A binder for this site on a VRR-NUC domain-containing protein from Pseudomonadota faces mixed chemistry. Greasy helix side chains lie among amides, lysines and loop backbone, and any polar group that gets buried needs a partner to replace the water it loses. The binder here is a nanobody. Every structure, gain, loss and tie below is computed, not measured.

Target sequence: MENIVKLIEQTAVPGTVIPKPKARGDFIVKGWGRRRGERALVYKIPNHNDERKPYEKGITESEWVAAHNRLNEAGDVTREWFRCALTQCNAEGSCNFTTIGGVFELLGAARYAERGTYVKV

Starting nanobody: QVQLQESGGGLVQPGGSLRLSCSASGSIYRINLMGWYRQALGKQRELVANILLSGRTSYIDSVKGRFTISRDNAKNMVYLQMNSLKPEDTAVYFCNAFININPDRFDLEEYWGQGTQVTVSS

The two are predicted to dock like this:
């Protein structure tokens, strides 16, 4: 298991509130599940139509590794990169971009710099 | 090179207290996650507690309320205050950390100390 995935597992534990730049309500880590044929970090999203049934999205281990490699190689992760590089992740939900950025903030790896951009710290 | 060194282990009676310390030394840019694991004789190593860069902590159920993890980022130290010790807490305790040594990259390596023995016995 890649060290970045181990760190995410130990940092983004169930119940962790994921930092979001302009979220209404809390985005909360649920735990590890499955998406796109592999293990994925699953989180809950407020459902303003039925608070008892939050939406759920997930980011796979390989998508985390790709985002980590992007951050190291380019010094940032951007929404444009996300849309082009992580097409299935984006198709599940565009909020997965800010989840990646928010978790990287929890790790101390990146910070929100402006709309659509997290930069390496 | 980076080294983790534990101290504070020993022999203590049931109900007693010990404070473990772990010092990280070497070429360190940032320590992201620090924790304590333990391994009793004949058992697999298990997580006891960890503490994030933010200061957020987590514990296994069997030590909640008795053990407290803390860190001093200025000194690159992590501590485990162990109160109300039980014979079941007898184990070798290991310091663990995920450490970035390169300010230009978010690259993490996992490091382990050599361990310190804690024995709780009458």
């Amino acid at each position: 298991m890649e060290n970045i995935v181990k760190l995410i597992e130990q940092t983004a534990v169930p119940g962790t509130v994921i930092p979001k730049p302009k979220a209404r309500g809390d985005f909360i880590v649920k735990g590890w599940g499955r998406r796109r044929g592999e293990r994925a970090l699953v989180y809950k999203i407020p459902n303003h139509n039925d608070e008892r049934k939050p939406y759920e999205k997930g980011i796979t281990e390989s998508e985390w590794v790709a985002a980590h490699n992007r951050l190291n190689e380019a010094g940032d992760v951007t929404r444009e990169w996300f849309r082009c590089a992580l097409t299935q992740c984006n198709a599940e939900g565009s909020c997965n971009f800010t989840t990646i950025g928010g978790v990287f903030e929890l790790l101390g790896a990146a910070r929100y710099a402006e709309r659509g951009t997290y930069v390496k710290v | 090179q980076v080294q983790l060194q534990e101290s504070g282990g020993g022999l203590v009676q049931p109900g007693g207290s010990l404070r473990l310390s772990c010092s990280a030394s070497g070429s360190i840019y940032r320590i992201n996650l620090m924790g304590w694991y333990r391994q009793a004789l004949g058992k697999q190593r298990e997580l006891v507690a960890n503490i994030l860069l933010s200061g957020r902590t987590s514990y296994i159920d069997s030590v909640k309320g008795r053990f407290t993890i803390s860190r001093d980022n200025a000194k690159n130290m992590v501590y485990l205050q162990m109160n109300s010790l039980k014979p079941e807490d007898t184990a070798v305790y290991f310091c663990n950390a995920f450490i970035n040594i390169n300010p230009d990259r978010f690259d993490l390596e996992e490091y382990w100390g050599q361990g310190t023995q804690v024995t709780v016995s009458s």

Numbering runs sequentially along each chain, without an antibody scheme.

## Step 1: R56->T + F106->L

In the binder's CDR2, R56 rests against target T16 and hydrogen-bonds to it. In CDR3, F106 covers target I4, L7 and A109, while its backbone bonds to H68 and N72. The model suggests that these substitutions leave affinity lower than before, so the starting design stays. No reliable pose emerges, though leucine may fill the ring's space poorly.

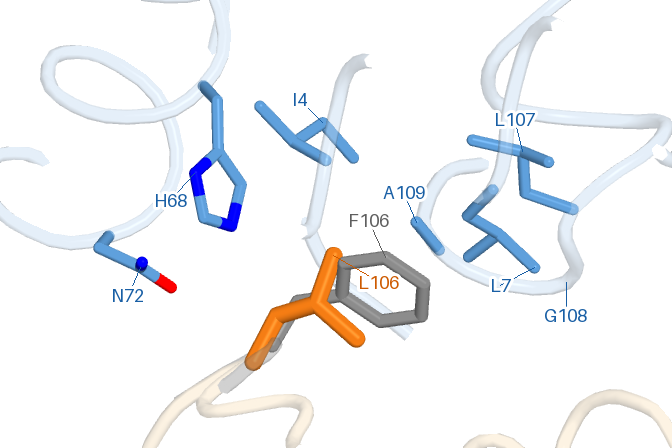
F106->L near target I4, L7 and A109, with the old side chain gray, the new one orange and target residues blue. These views use one predicted model apiece and draw its polar contacts as dashes; a bond that most other predictions lack is treated as absent in the text.

## Step 2: L33->E + L108->Y

L33 in CDR1 touches target L7 and Q10. L108 in CDR3 also meets L7, and its backbone bonds to target N3. The variant loses a great deal of predicted affinity and is dropped. Its placement is uncertain, but either a charge or a bulky ring could disrupt packing around L7.

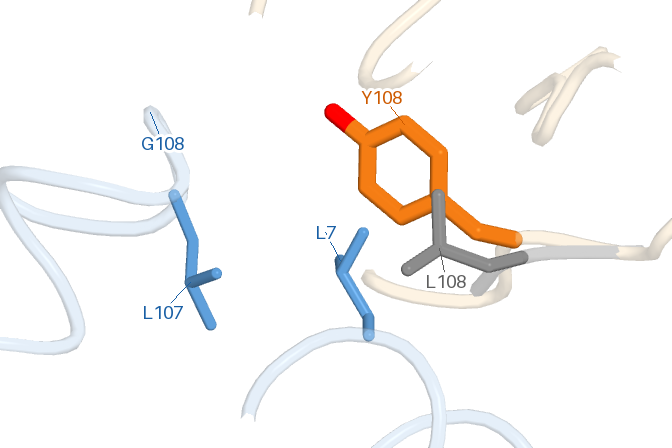
L108->Y overlaid on the earlier pose, beside target L7, L107 and G108.

## Step 3: R30->Q + S54->N

R30 in CDR1 only grazes target G108 and V121, and S54 in CDR2 has no lasting contact. All told, the variant is predicted to bind more strongly, and it becomes the running best. Neither new residue holds a steady contact, so the contacts don't explain the gain.

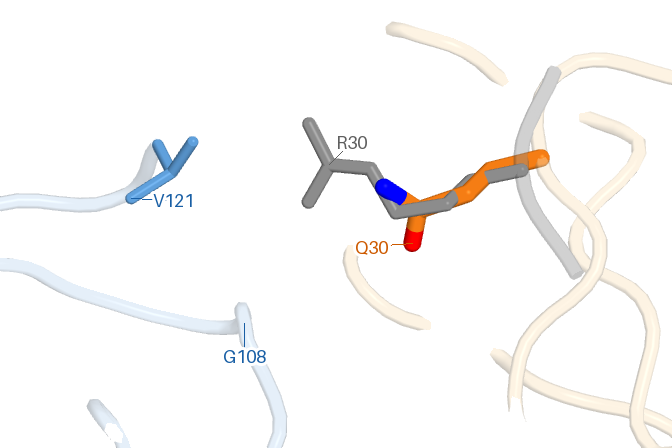
R30->Q with target G108 and V121.

## Step 4: F98->E + R105->K

Both sit in CDR3, F98 against target K6 and L7, and R105 against target N72. Relative to the running best, the pair sharply reduces modelled binding and is discarded. There is no dependable pose to inspect, but burying a carboxylate where a ring covered leucine is plausibly costly.

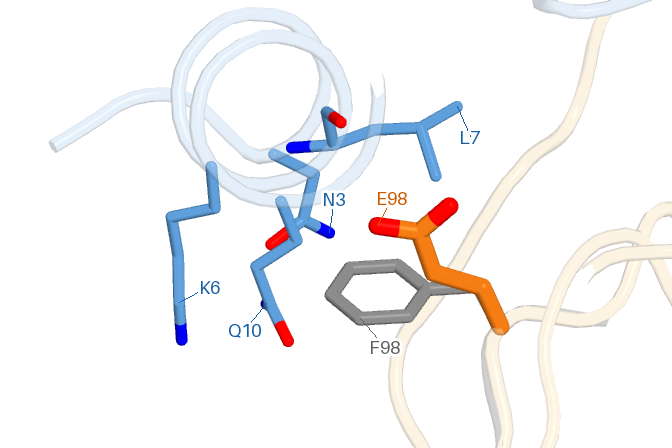
F98->E overlaid on the earlier pose, with target N3, K6, L7 and Q10.

## Step 5: S58->N + F98->W

S58 in CDR2 has no stable partner, while F98 still lies on target K6 and L7. Between the running best and this variant, the better predicted binder is the variant, and both substitutions carry forward. W98 spans target N3, K6, L7 and Q10 and hydrogen-bonds to Q10, whereas N58 just brushes target T11 and V13. The indole's broad face and NH seem suited to this mixed surface, although its effect isn't isolated.

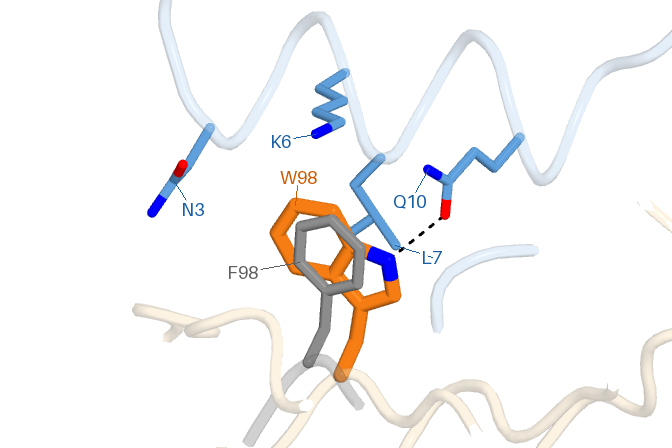
F98->W with target N3, K6, L7 and Q10.

## Step 6: L33->W + E109->D

L33 sits against target L7 and Q10, and E109 in CDR3 hydrogen-bonds to target N3. The model puts affinity far lower than before, so neither substitution stays. D109 keeps its bond, but W33 touches only Q10. Tryptophan may be too large to settle against L7.

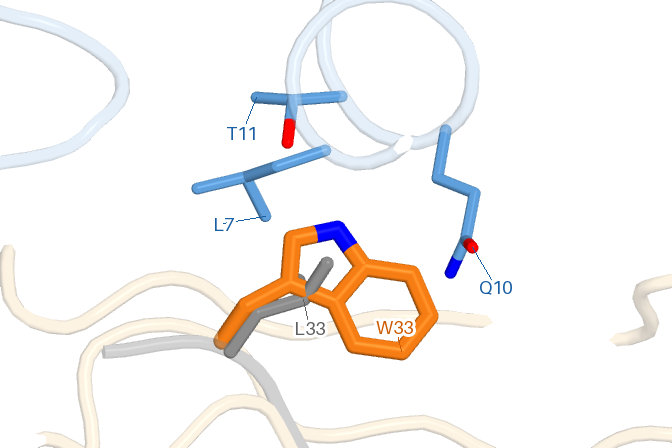
L33->W beside target L7, Q10 and T11.

## Step 7: P103->L

The backbone of P103 in CDR3 hydrogen-bonds to target K120. The variant loses predicted affinity, and proline remains. L103 finds no steady partner, and binder L108 loses its backbone bond to target N3, although F106 picks up target G108. Proline's rigidity probably helps position the loop.

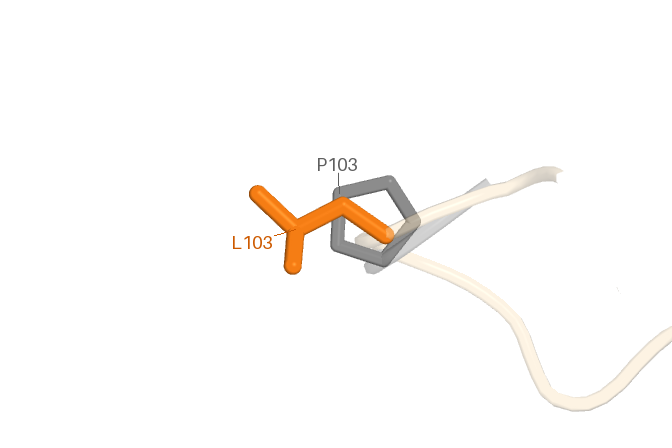
P103->L, with no target residue near enough to draw.

## Step 8: R105->G

Binder R105 leans on target N72. Overall, the variant is expected to bind much more weakly and is set aside. G105 has no lasting contact, and P103 loses its bond to target K120. F106 gains packing against target H68 but loses both its backbone bond there and its contact with L7. Glycine likely loosens the loop as well as removing a side chain.

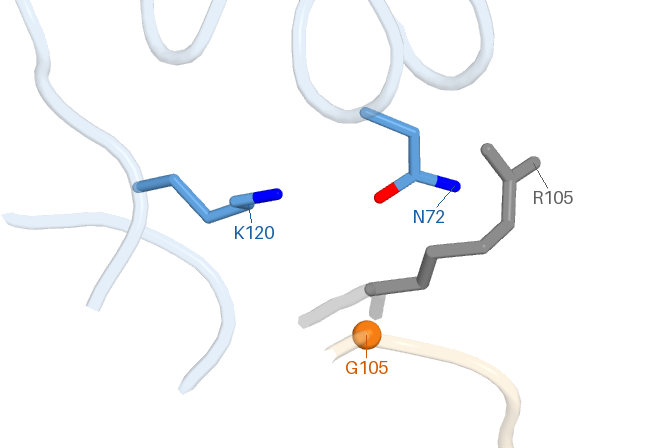
R105->G near target N72 and K120.

## Step 9: L108->I

Binder L108 touches target L7 and bonds through its backbone to N3. The substitution greatly improves computed binding, giving a new running best. I108 keeps the same contacts. Elsewhere, binder Y29 gains a hydrogen bond to the backbone of target V121, F106 adds packing against target H68, and D107 loses its bond to target N72. Branching closer to the backbone may subtly reseat CDR3, and the nanobody with it.

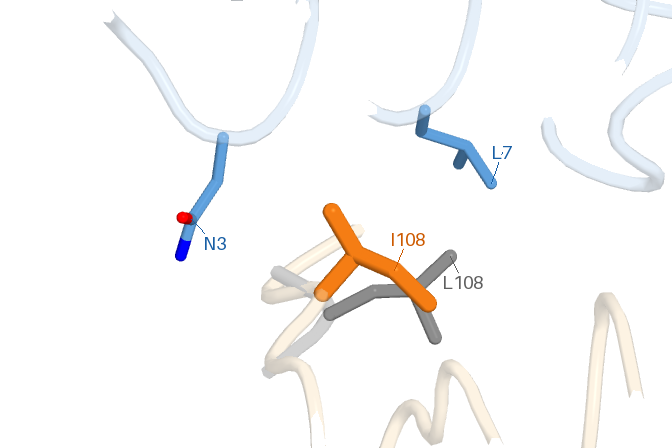
L108->I beside target N3 and L7.

## Step 10: L33->T + R56->K

L33 contacts target L7 and Q10, and R56 lies against target T16. Of the two designs, the running best is the better predicted binder by far, and it stays. The variant cannot be placed reliably. Threonine may be too small and polar to cover L7, though the lysine could also contribute.

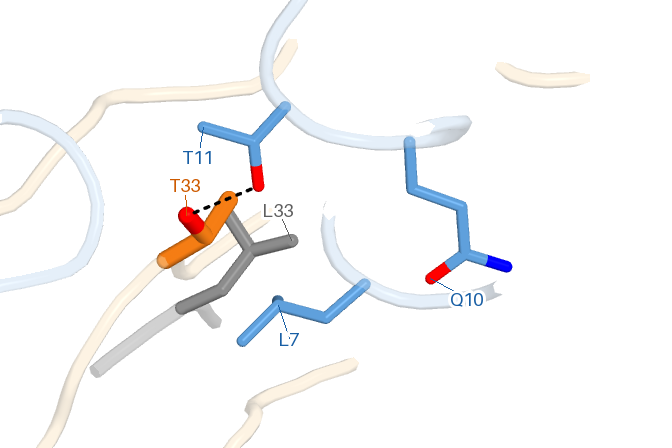
L33->T with target L7, Q10 and T11.

## Step 11: Y29->I + N58->V

Y29 in CDR1 bonds to the backbone of target V121, while N58 skims target Q10, T11 and V13. The model suggests lower affinity, and the pair is dropped. I29 has no steady contact, and V58 only grazes V13. Binder D107 regains its bond to N72, but binder N50 and P103 lose theirs to target Q10 and K120, and F106 stops packing against H68. Losing the tyrosine's hydrogen bond may contribute to this wider shift.

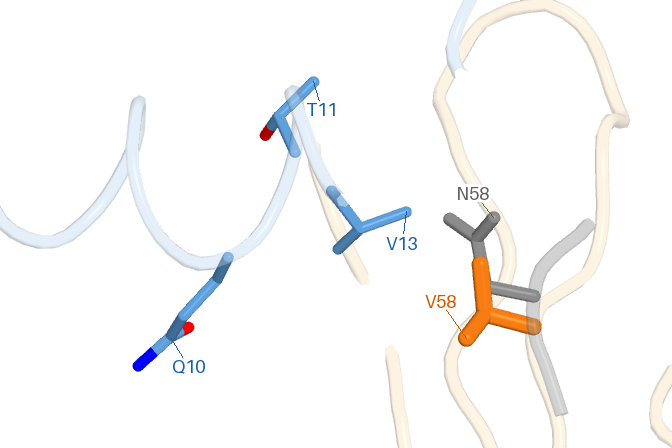
N58->V near target Q10, T11 and V13.

## Step 12: N50->H + E110->Y

N50 in CDR2 hydrogen-bonds to the backbone of target Q10, and E110 in CDR3 forms a salt bridge with target K6. The variant loses much of its predicted affinity and is not kept. Without a trustworthy pose, crowding by either new ring is only a guess.

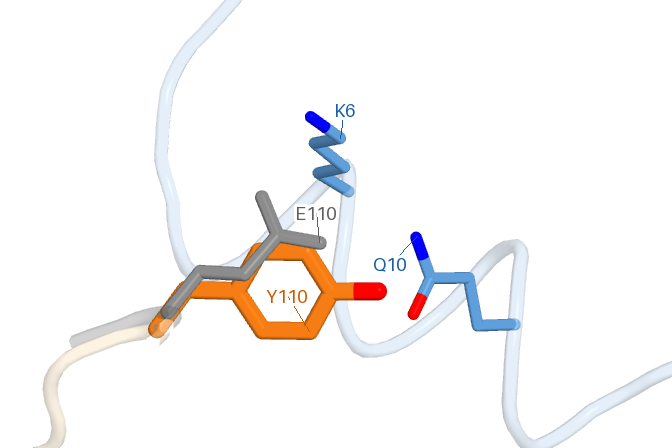
E110->Y overlaid on the earlier pose, with target K6 and Q10.

## Step 13: F106->I

Binder F106 now nestles among target I4, L7, H68, L107 and A109, with backbone bonds to H68 and N72. All told, the variant binds more weakly in the model, so phenylalanine stays. I106 retains those bonds but trades I4, L7 and L107 for target L71 and K120. Binder D104 replaces P103 in bonding to K120, and I108 loses its bond to target N3. The ring apparently reaches a hydrophobic patch that isoleucine misses.

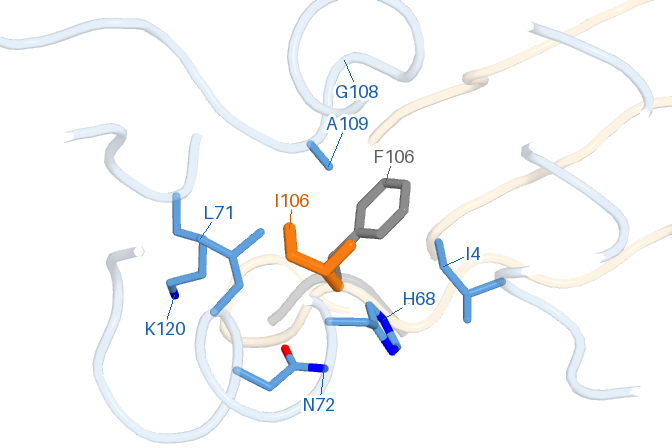
F106->I among target I4, H68, L71, N72, A109 and K120.

## Step 14: R56->S + E110->D

R56 rests on target T16, and E110 pairs with target K6. The substitutions do essentially nothing to predicted binding, and the running best stands. Neither new residue holds a contact. At target N3, binder I108 gains packing while E109 loses its bond. The T16 contact and the salt bridge both look dispensable, perhaps because water readily replaces them.

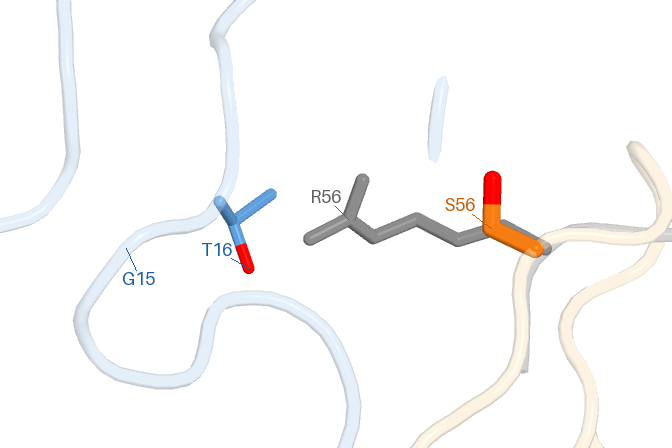
R56->S beside target G15 and T16.

## Step 15: L33->I + E110->L

L33 meets target L7 and Q10, and E110 bridges to target K6. Neither the variant nor the running best is the better predicted binder, so nothing changes. I33 keeps both contacts, while L110 has no stable partner. Binder Q30, N32 and D107 gain contacts with target G108, L7 and N72 respectively, but target Q10 loses its bond from N50 and its packing with W98. Isoleucine's similar size and greasiness probably let it stand in for leucine.

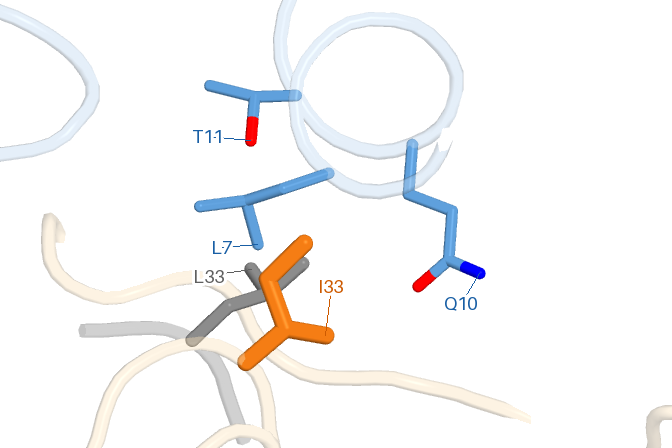
L33->I with target L7, Q10 and T11.

## Step 16: F106->Y + D107->V

F106 fills the patch formed by target I4, L7, H68, L107 and A109, and its neighbour D107 lightly touches target N72. The model suggests that the pair leaves affinity far lower, and it is discarded. No convincing pose results. A buried hydroxyl could be responsible, as could valine reshaping the loop.

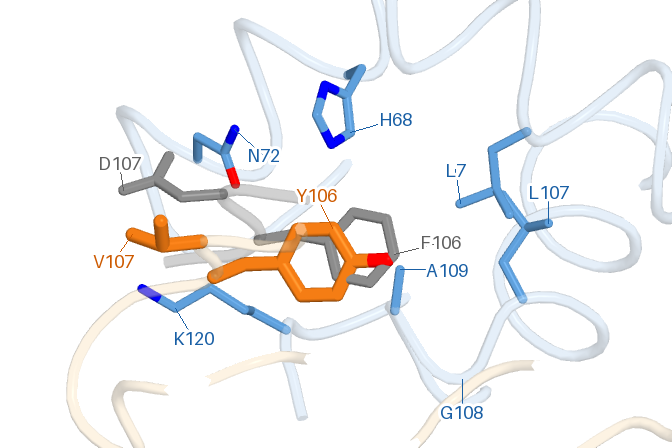
F106->Y + D107->V near target L7, H68, N72, L107 and A109.

## The overall best

The best design comes from step 9. It carries R30->Q + S54->N + S58->N + F98->W + L108->I, has a confidently modelled interface, and is predicted to bind far better than the start.

Final sequence: QVQLQESGGGLVQPGGSLRLSCSASGSIYQINLMGWYRQALGKQRELVANILLNGRTNYIDSVKGRFTISRDNAKNMVYLQMNSLKPEDTAVYFCNAWININPDRFDIEEYWGQGTQVTVSS

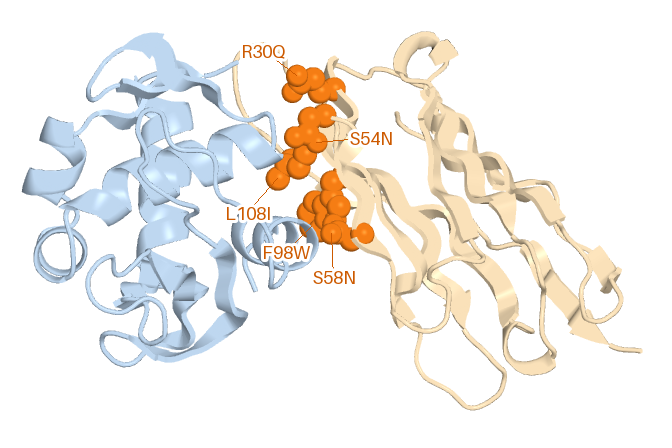
The final complex, with the target pale blue, the binder pale orange and side chains that differ from the start as orange spheres.

## What this target wants

The predictions favor closely fitted hydrophobic cover around target L7. On the binder, that means leucine or isoleucine at 33, phenylalanine at 106, isoleucine at 108 and probably tryptophan at 98, which also hydrogen-bonds to target Q10. They favor keeping P103 and R105, apparently to present the CDR3 backbone for hydrogen bonding. Y29 and N50, which bond to target backbone, also look worth keeping, though that evidence comes from paired substitutions. Binder R56 and E110 seem more negotiable.

The substitutions to avoid, by these predictions, are leucine at 103, glycine at 105 and smaller aliphatic residues at 106. Paired steps also argue, less directly, against charged, polar or oversized residues at 33, an acid at 98 and tyrosine at 106 or 108.